The surface this binder covered was a patch of beta strands and neighbouring loops on the DUF4183 domain-containing protein from Clostridium, with exposed aromatic and aliphatic side chains set among charged ones. The binder was a 64-residue minibinder that laid two helices against it. All the structures and binding effects below were computed, and none was measured.

Target sequence: MSKICNMAMLGDQCDSANIDTNRCCRLFIRKFSFFEGEGAGNCGEDILPRAGNDIGFSIVFGNYGEVPYNPGNNPTVRDRLVVPSGLSLRVEDLSRESGYELYSQELGRALVVGDVLTSGTYNFTVTKGGKNNFIIGPNSVVGISMLFRIL

Starting binder: SNKDVLKELVLEVAKIIAKTEDEEIKAEAFKMYRRLWRTIKQNNEEESKKMIKEAKKFIKRVRQ

Structure prediction before any mutation:
């Protein structure tokens, strides 16, 4: 099975088109957040997060295409979290597809509920079955959500 | 438990946000996403049951 993926460029702008006789992977990733102060201030403004508040993040990634994505020897999905000086985050909850975890290079293991992330930078990789270079199958969508408490 | 169901619904709503090209549906999904998290934190059985029903109805409507 051969695949033709075509990307057109004009300066620094690009767009892609695929020919159906050659199917492609069509990868995506999205990240979004929640915090307790969202919309709670005057005129619906946000209240700034502080110690005792919870914040959450979700990572959603997948493949809309018909061809599996194989990252080879590279991590499939990476994430980076910066905890500012003077703060710590405690993992209050995790929600994730079966077999998926968020592995921290800094901790040398996957995050679990109860972990405390002191100030610094945390470089995560998503793992599936313990491997960070997993294939993203065709027509698949995976979500990982985490809830932190600011300490 | 209701908390586990709510957590699964957070993931399903997050997937809708990531996938949809309809800005009105995206805005509704973000509202659901925020409400789901707030409900998980409240840890109230009656509010959790109501939120579960509402979120499932939303997801079903969007996926039709």
């Amino acid at each position: 099975m051969s695949k033709i993926c075509n990307m057109a460029m004009l300066g620094d702008q690009c767009d892609s088109a695929n020919i159906d006789t050659n199917r492609c992977c069509r990868l995506f990733i999205r990240k979004f957040s929640f915090f307790e102060g969202e919309g709670a201030g005057n005129c619906g403004e946000d209240i700034l997060p502080r110690a005792g508040n919870d914040i959450g993040f979700s990572i959603v990634f997948g493949n809309y295409g018909e061809v599996p994505y194989n990252p080879g020897n590279n991590p499939t999905v990476r994430d980076r979290l910066v905890v500012p000086s003077g703060l710590s985050l405690r993992v209050e909850d995790l929600s994730r597809e079966s077999g998926y975890e968020l592995y921290s290079q800094e901790l040398g293991r996957a995050l679990v509920v109860g972990d405390v992330l002191t100030s610094g930078t945390y470089n995560f990789t998503v793992t599936k079955g313990g491997k960070n270079n997993f294939i993203i199958g065709p027509n698949s969508v995976v979500g990982i959500s985490m809830l932190f408490r600011i300490l | 438990s209701n908390k586990d169901v709510l957590k699964e619904l957070v993931l399903e709503v997050a997937k809708i946000i990531a996938k949809t090209e309809d800005e009105e549906i995206k805005a509704e999904a973000f509202k659901m996403y925020r409400r789901l998290w707030r409900t998980i934190k409240q840890n109230n059985e009656e509010e959790s049951k109501k939120m579960i029903k509402e979120a499932k109805k939303f997801i079903k409507r969007v996926r039709q």

At the start, the binder's first helix placed K3 and K7 by the target's D93, L11 against S95, R96 and G143, and A18 against R30 and V60. Its second helix covered the target's F32 and F34 and reached E36 and D54 through K41. Each candidate carried one swap and was compared with the parent sequence, meaning the best design up to that point.

In the K7R variant, the binder's predicted hold on the target was essentially unchanged. Arginine kept lysine's salt bridge to the target's D93 and its contacts with S95, but dropped the hydrogen bond to the L94 backbone. The binder's K3 also lost its bridge to D93. Either positive side chain apparently served here, and the parent sequence kept K7.

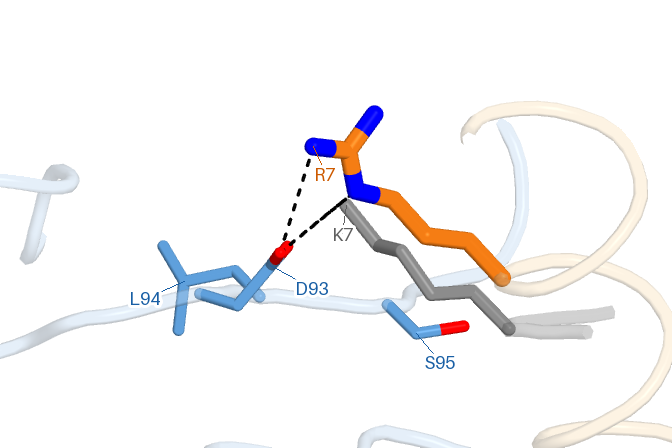
K7R beside the target's D93, L94 and S95, with the old side chain in gray, the new one in orange and target residues in blue. Dashes in these pictures mark polar contacts in a single prediction; only those that persist from model to model count as bonds in the text.

In silico, the A14Q variant's affinity was on par with the parent's. Alanine, on the first helix, had touched the target's F32, and the longer glutamine also reached V60 and hydrogen bonded to S58. The binder's W37 gained a hydrogen bond to the target's S145, while L11 lost contact with I144. The added contacts brought no net benefit, and the swap was dropped.

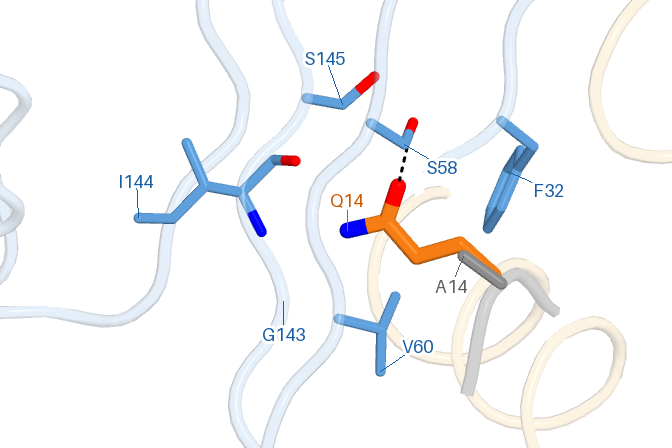
A14Q with the target's F32, S58, V60 and S145.

As for I25T, the binder ended up binding about as well as before in the prediction. Neither isoleucine nor the more polar threonine made steady contact with the target from this spot on the second helix, which probably explained the indifference. I25 stayed.

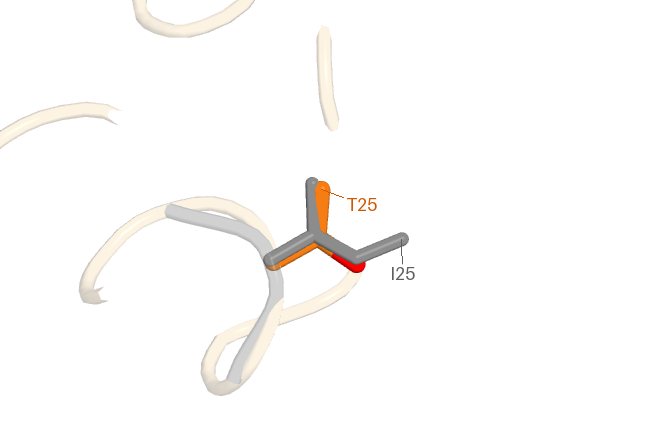
I25T, with no target residue close enough to be drawn.

With F30G, modelled binding held roughly steady. Removing this ring from the second helix erased its packing against the target's F32, and the binder's R34 lost its salt bridge to E38. Glycine also tends to destabilize helices, so the lack of a penalty suggested that the phenylalanine had contributed little. The parent sequence stayed as it was.

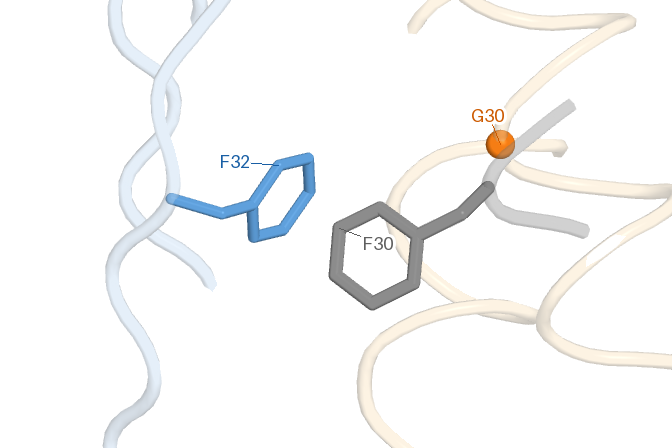
F30G next to the target's F32.

The R34K swap left the binder's predicted grip about the same. Arginine had lain against the target's F34 and E38, forming a salt bridge with the latter, whereas the shorter lysine kept only the F34 contact. That bridge seemed dispensable, as exposed ion pairs often are, but there was no gain to carry forward.

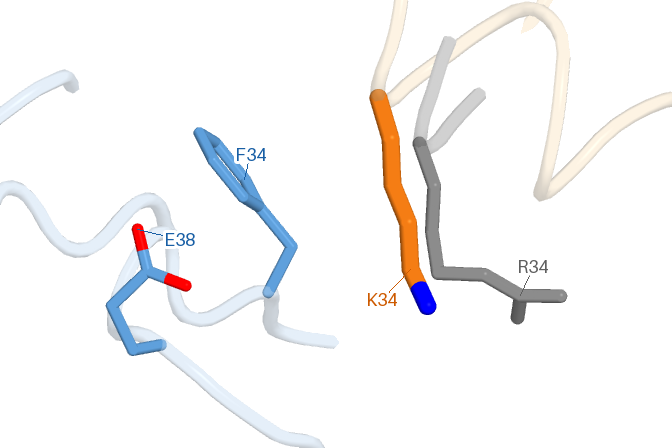
R34K with the target's F34 and E38.

The computed affinity of K41E declined relative to the parent's. On the second helix, lysine had formed salt bridges with the target's E36 and D54, despite sitting near the positive R149. The glutamate variant gave no reliable bound structure, so its contacts could not be read, but repulsion from those acids was a likely cause. K41 was retained.

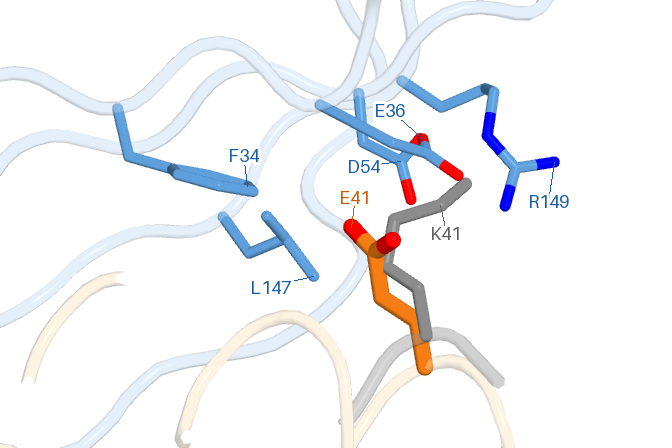
K41E among the target's E36, D54 and R149.

For K26L, predicted binding came out much as before. Neither side chain steadily touched the target from this second-helix position. The backbone of the binder's A18 picked up a hydrogen bond to the target's R30, to no evident advantage, and the swap was left behind.

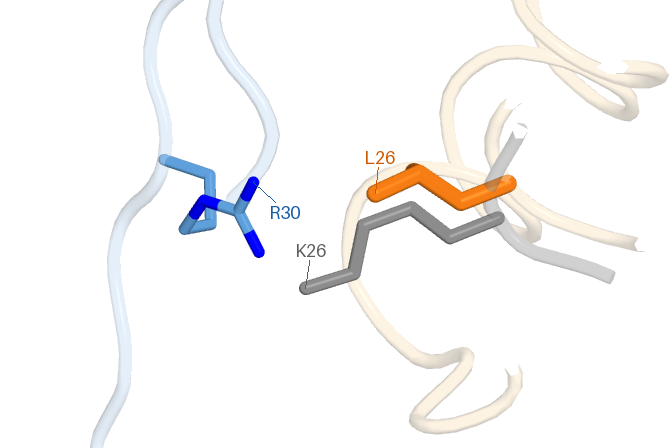
K26L with the target's R30.

When A14S was tried, binding to the target rose, according to the model. Serine packed against the target's F32 just as alanine had, so the contacts did not explain the gain. A small hydroxyl may have suited a spot where the larger amide of glutamine offered no net benefit, although no hydrogen bond to the target appeared. This candidate became the parent sequence.

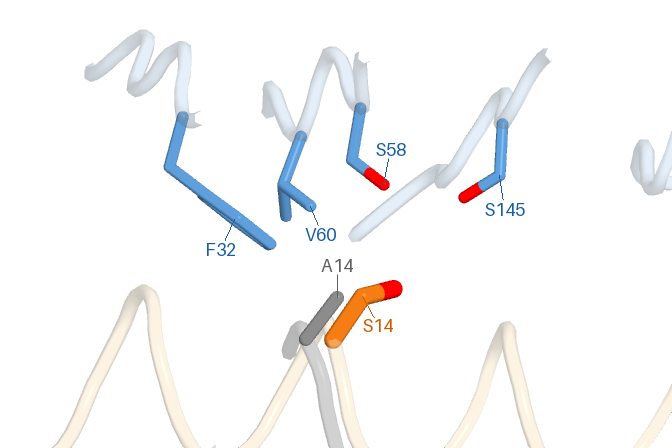
A14S with the target's F32, S58, V60 and S145.

In the R38K variant, the binder's expected hold was about as strong as before. In the new parent, this second-helix arginine only grazed the target's E36 and E38, and lysine made no lasting contact at all. There was probably little to lose, and R38 remained.

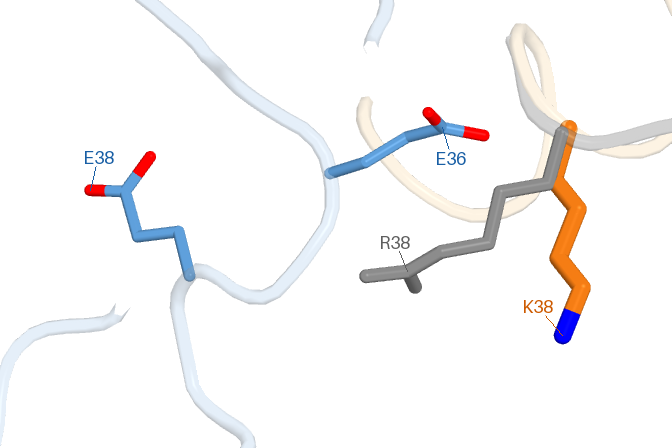
R38K near the target's E36 and E38.

In silico, K41Y fell below the parent in affinity. Tyrosine packed against the target's E36 and D54 but, being neutral, could not replace lysine's salt bridges. At the other end of the interface, the binder's K3 lost its bridge to D93 and K7 its hydrogen bond to the L94 backbone. Together with K41E, this pointed to a need for positive charge, and the swap was discarded.

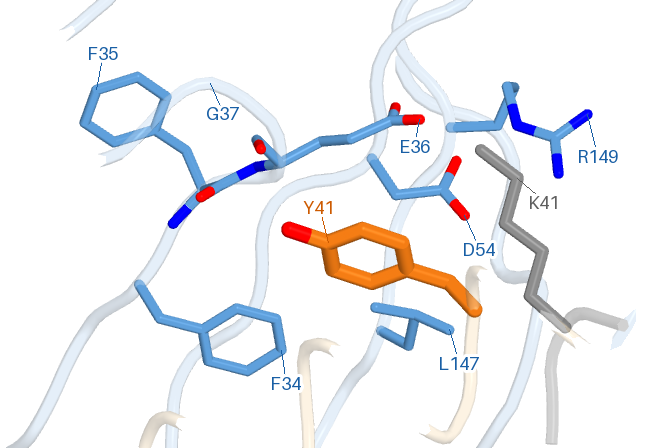
K41Y with the target's F34, E36, D54 and R149.

As for L11K, the binder was predicted to bind far worse. Leucine had nestled against the target's S95, R96, E97 and G143, and with lysine the model could not settle on a trustworthy complex. Glycine leaves room for a nonpolar side chain to lie close to a strand, and burying a charge there was plausibly too costly, even with E97 nearby. The parent sequence kept L11.

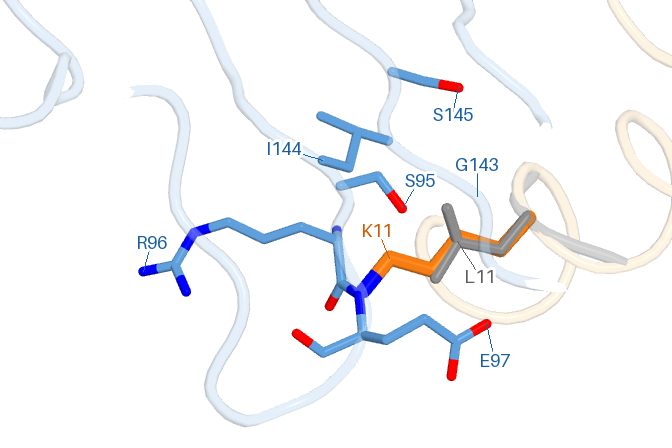
L11K laid onto the earlier design's pose, with the target's S95, R96, E97 and G143.

With K3R, modelled binding dropped. Arginine preserved the salt bridge from the start of the first helix to the target's D93, and the only loss was distant, between the binder's Y33 and the target's F32. These contacts offered no clear reason for the decline. K3 stayed.

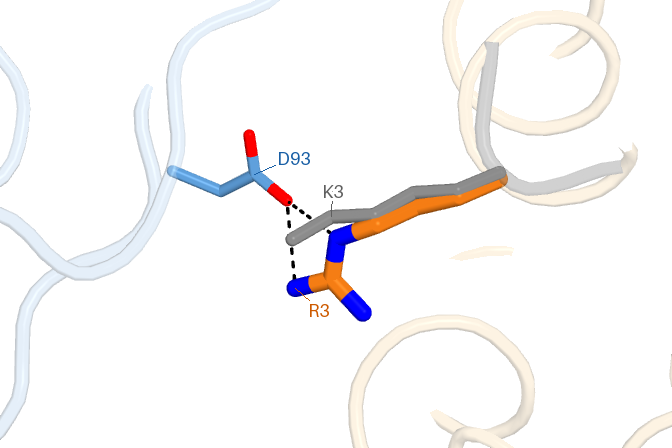
K3R beside the target's D93.

In the A18N variant, the binder's predicted hold was far weaker. Alanine had fitted against the target's R30 and V60, while the asparagine variant yielded no dependable binding arrangement. The likeliest reading was that a larger, polar group could not fit where the first helix came close to the strands, and asparagine is also a poorer helix former. The swap was rejected.

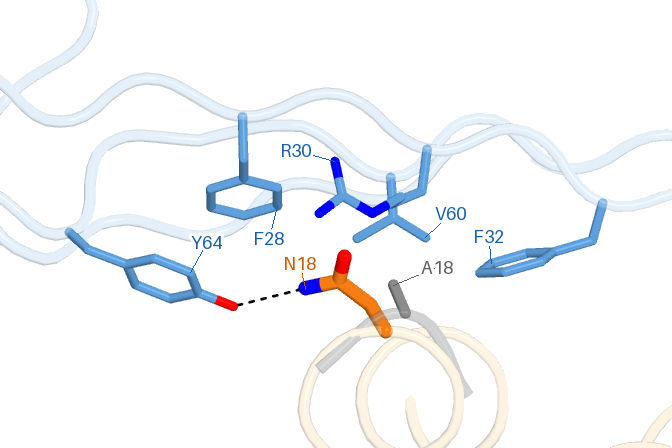
A18N with the target's R30, F32 and V60.

The computed affinity of K19Q improved over the parent's. Lysine, on the first helix, had packed against the target's Y64 and V141, and glutamine kept just the V141 contact. Since nothing was gained in contacts, the benefit may have come from removing a positive charge beside these largely nonpolar residues. This candidate, carrying S14 and Q19, became the parent sequence.

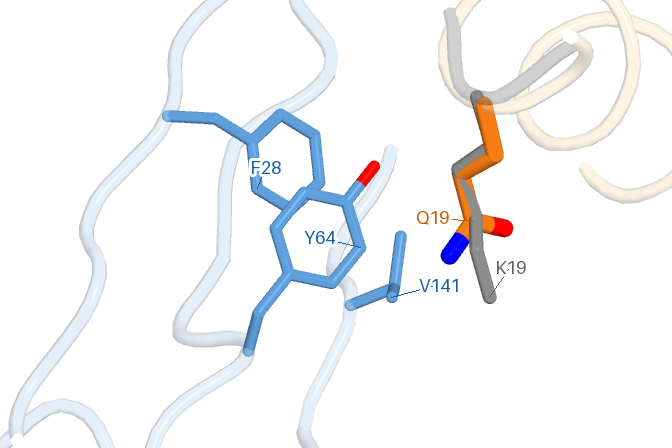
K19Q with the target's F28, Y64 and V141.

As for F30W, the binder ended up binding worse in the model. Tryptophan still lay on the target's F32, the binder's A18 joined it there, and R38 hydrogen bonded to the target's E38 backbone. However, the binder's Y33 lost its packing on F32 and F34, and L11 slipped off E97. Since having no side chain had been tolerated, the bigger ring had probably crowded its neighbours. It was not kept.

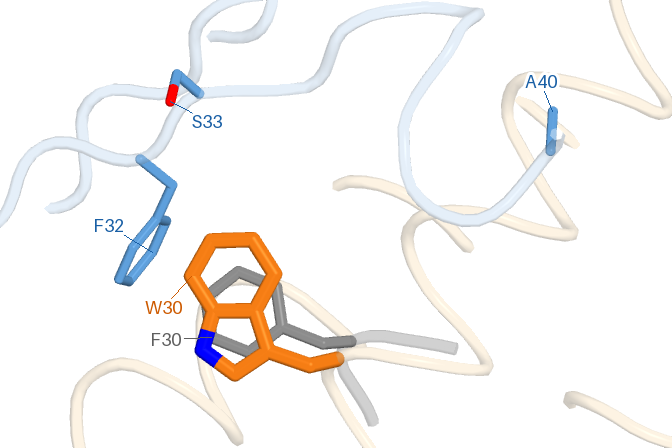
F30W with the target's F32, S33 and A40.

When K41L was tried, predicted binding fell. Leucine packed against the target's F34, D54 and L147, and the binder's R38 gained a hydrogen bond to the E38 backbone, but the salt bridges to E36 and D54 were gone. Nonpolar packing apparently could not make up for the charge, consistent with the tyrosine and glutamate results. K41 stayed again.

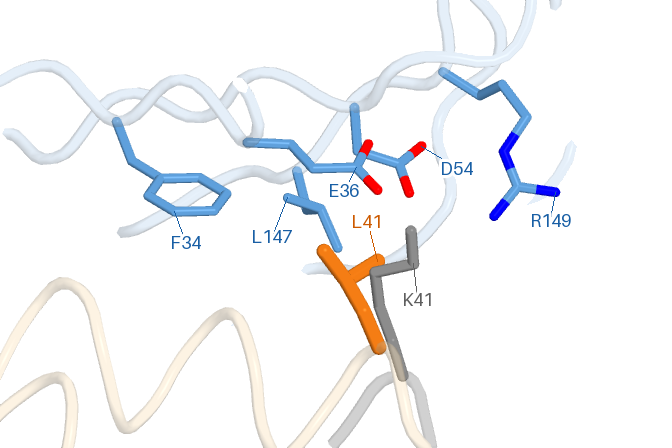
K41L with the target's F34, E36, D54 and L147.

In the Q19E variant, the modelled hold was effectively unchanged. Glutamate rested on the target's V141 as the similarly shaped glutamine had. This suggested that the earlier gain came from shedding lysine's positive charge or length, more than from any need for an amide. The parent sequence kept Q19.

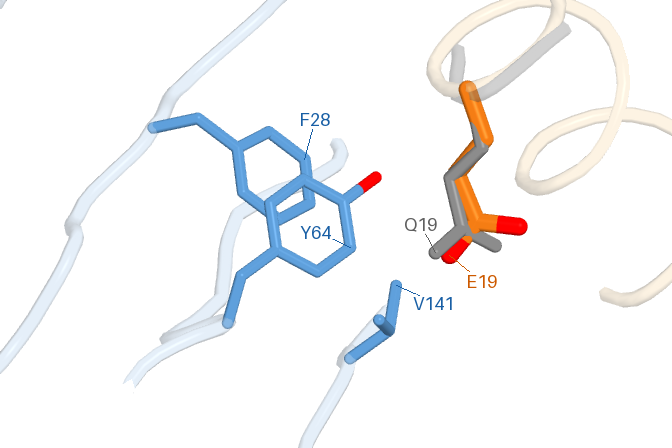
Q19E with the target's F28, Y64 and V141.

In silico, the F30R variant's affinity rose above the parent's. Arginine gave up the ring's packing on the target's F32 and instead made a hydrogen bond to the S33 backbone and a salt bridge with E38. The binder's R34 also gained packing against E38. With glycine making no difference and tryptophan worse, the position seemed to reward polar reach over aromatic bulk. The swap was carried forward.

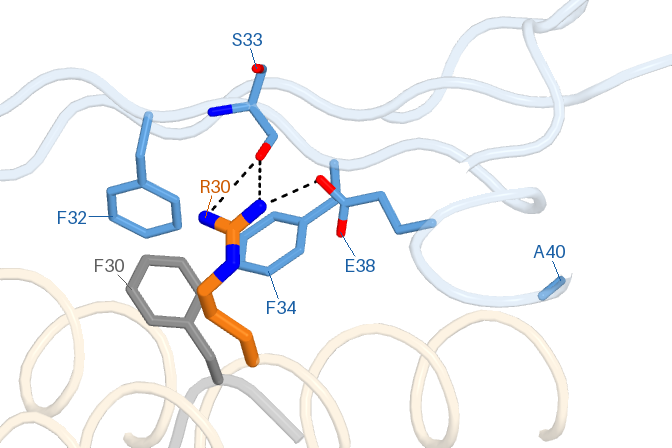
F30R with the target's F32, S33, F34 and E38.

The best design overall combined A14S, K19Q and F30R. It was predicted to bind far better than the starting binder, with a confidently modelled interface in which Q19 also hydrogen bonded to the target's Y64.

Final binder: SNKDVLKELVLEVSKIIAQTEDEEIKAEARKMYRRLWRTIKQNNEEESKKMIKEAKKFIKRVRQ

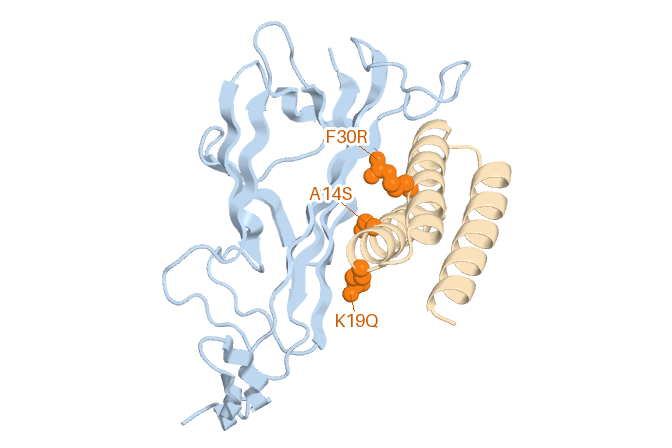
The whole final complex, with the target in pale blue, the binder in pale orange and the side chains that differ from the start as orange spheres.

Taken together, the predictions favored a close fit along the first helix, with nonpolar leucine at binder position 11 against the target's S95, R96 and G143, and tiny alanine at 18 against R30 and V60. Serine was preferred at 14, beside the target's F32, and glutamine or glutamate at 19, beside V141. The binder's Y33 and W37 also lay in the interface, by the target's F34 and L147 respectively, but were never varied.

Around that core, the predictions favored positive side chains facing the target's acids: lysine at binder position 41 for D54, arginine at 30 for E38 and the S33 backbone, and lysine at 3 and either lysine or arginine at 7 for D93. Positions 25, 26, 34 and 38 tolerated the swaps tried. The things to avoid were lysine at 11 or 19, asparagine at 18, tryptophan at 30, arginine at 3, and any loss of the positive charge at 41.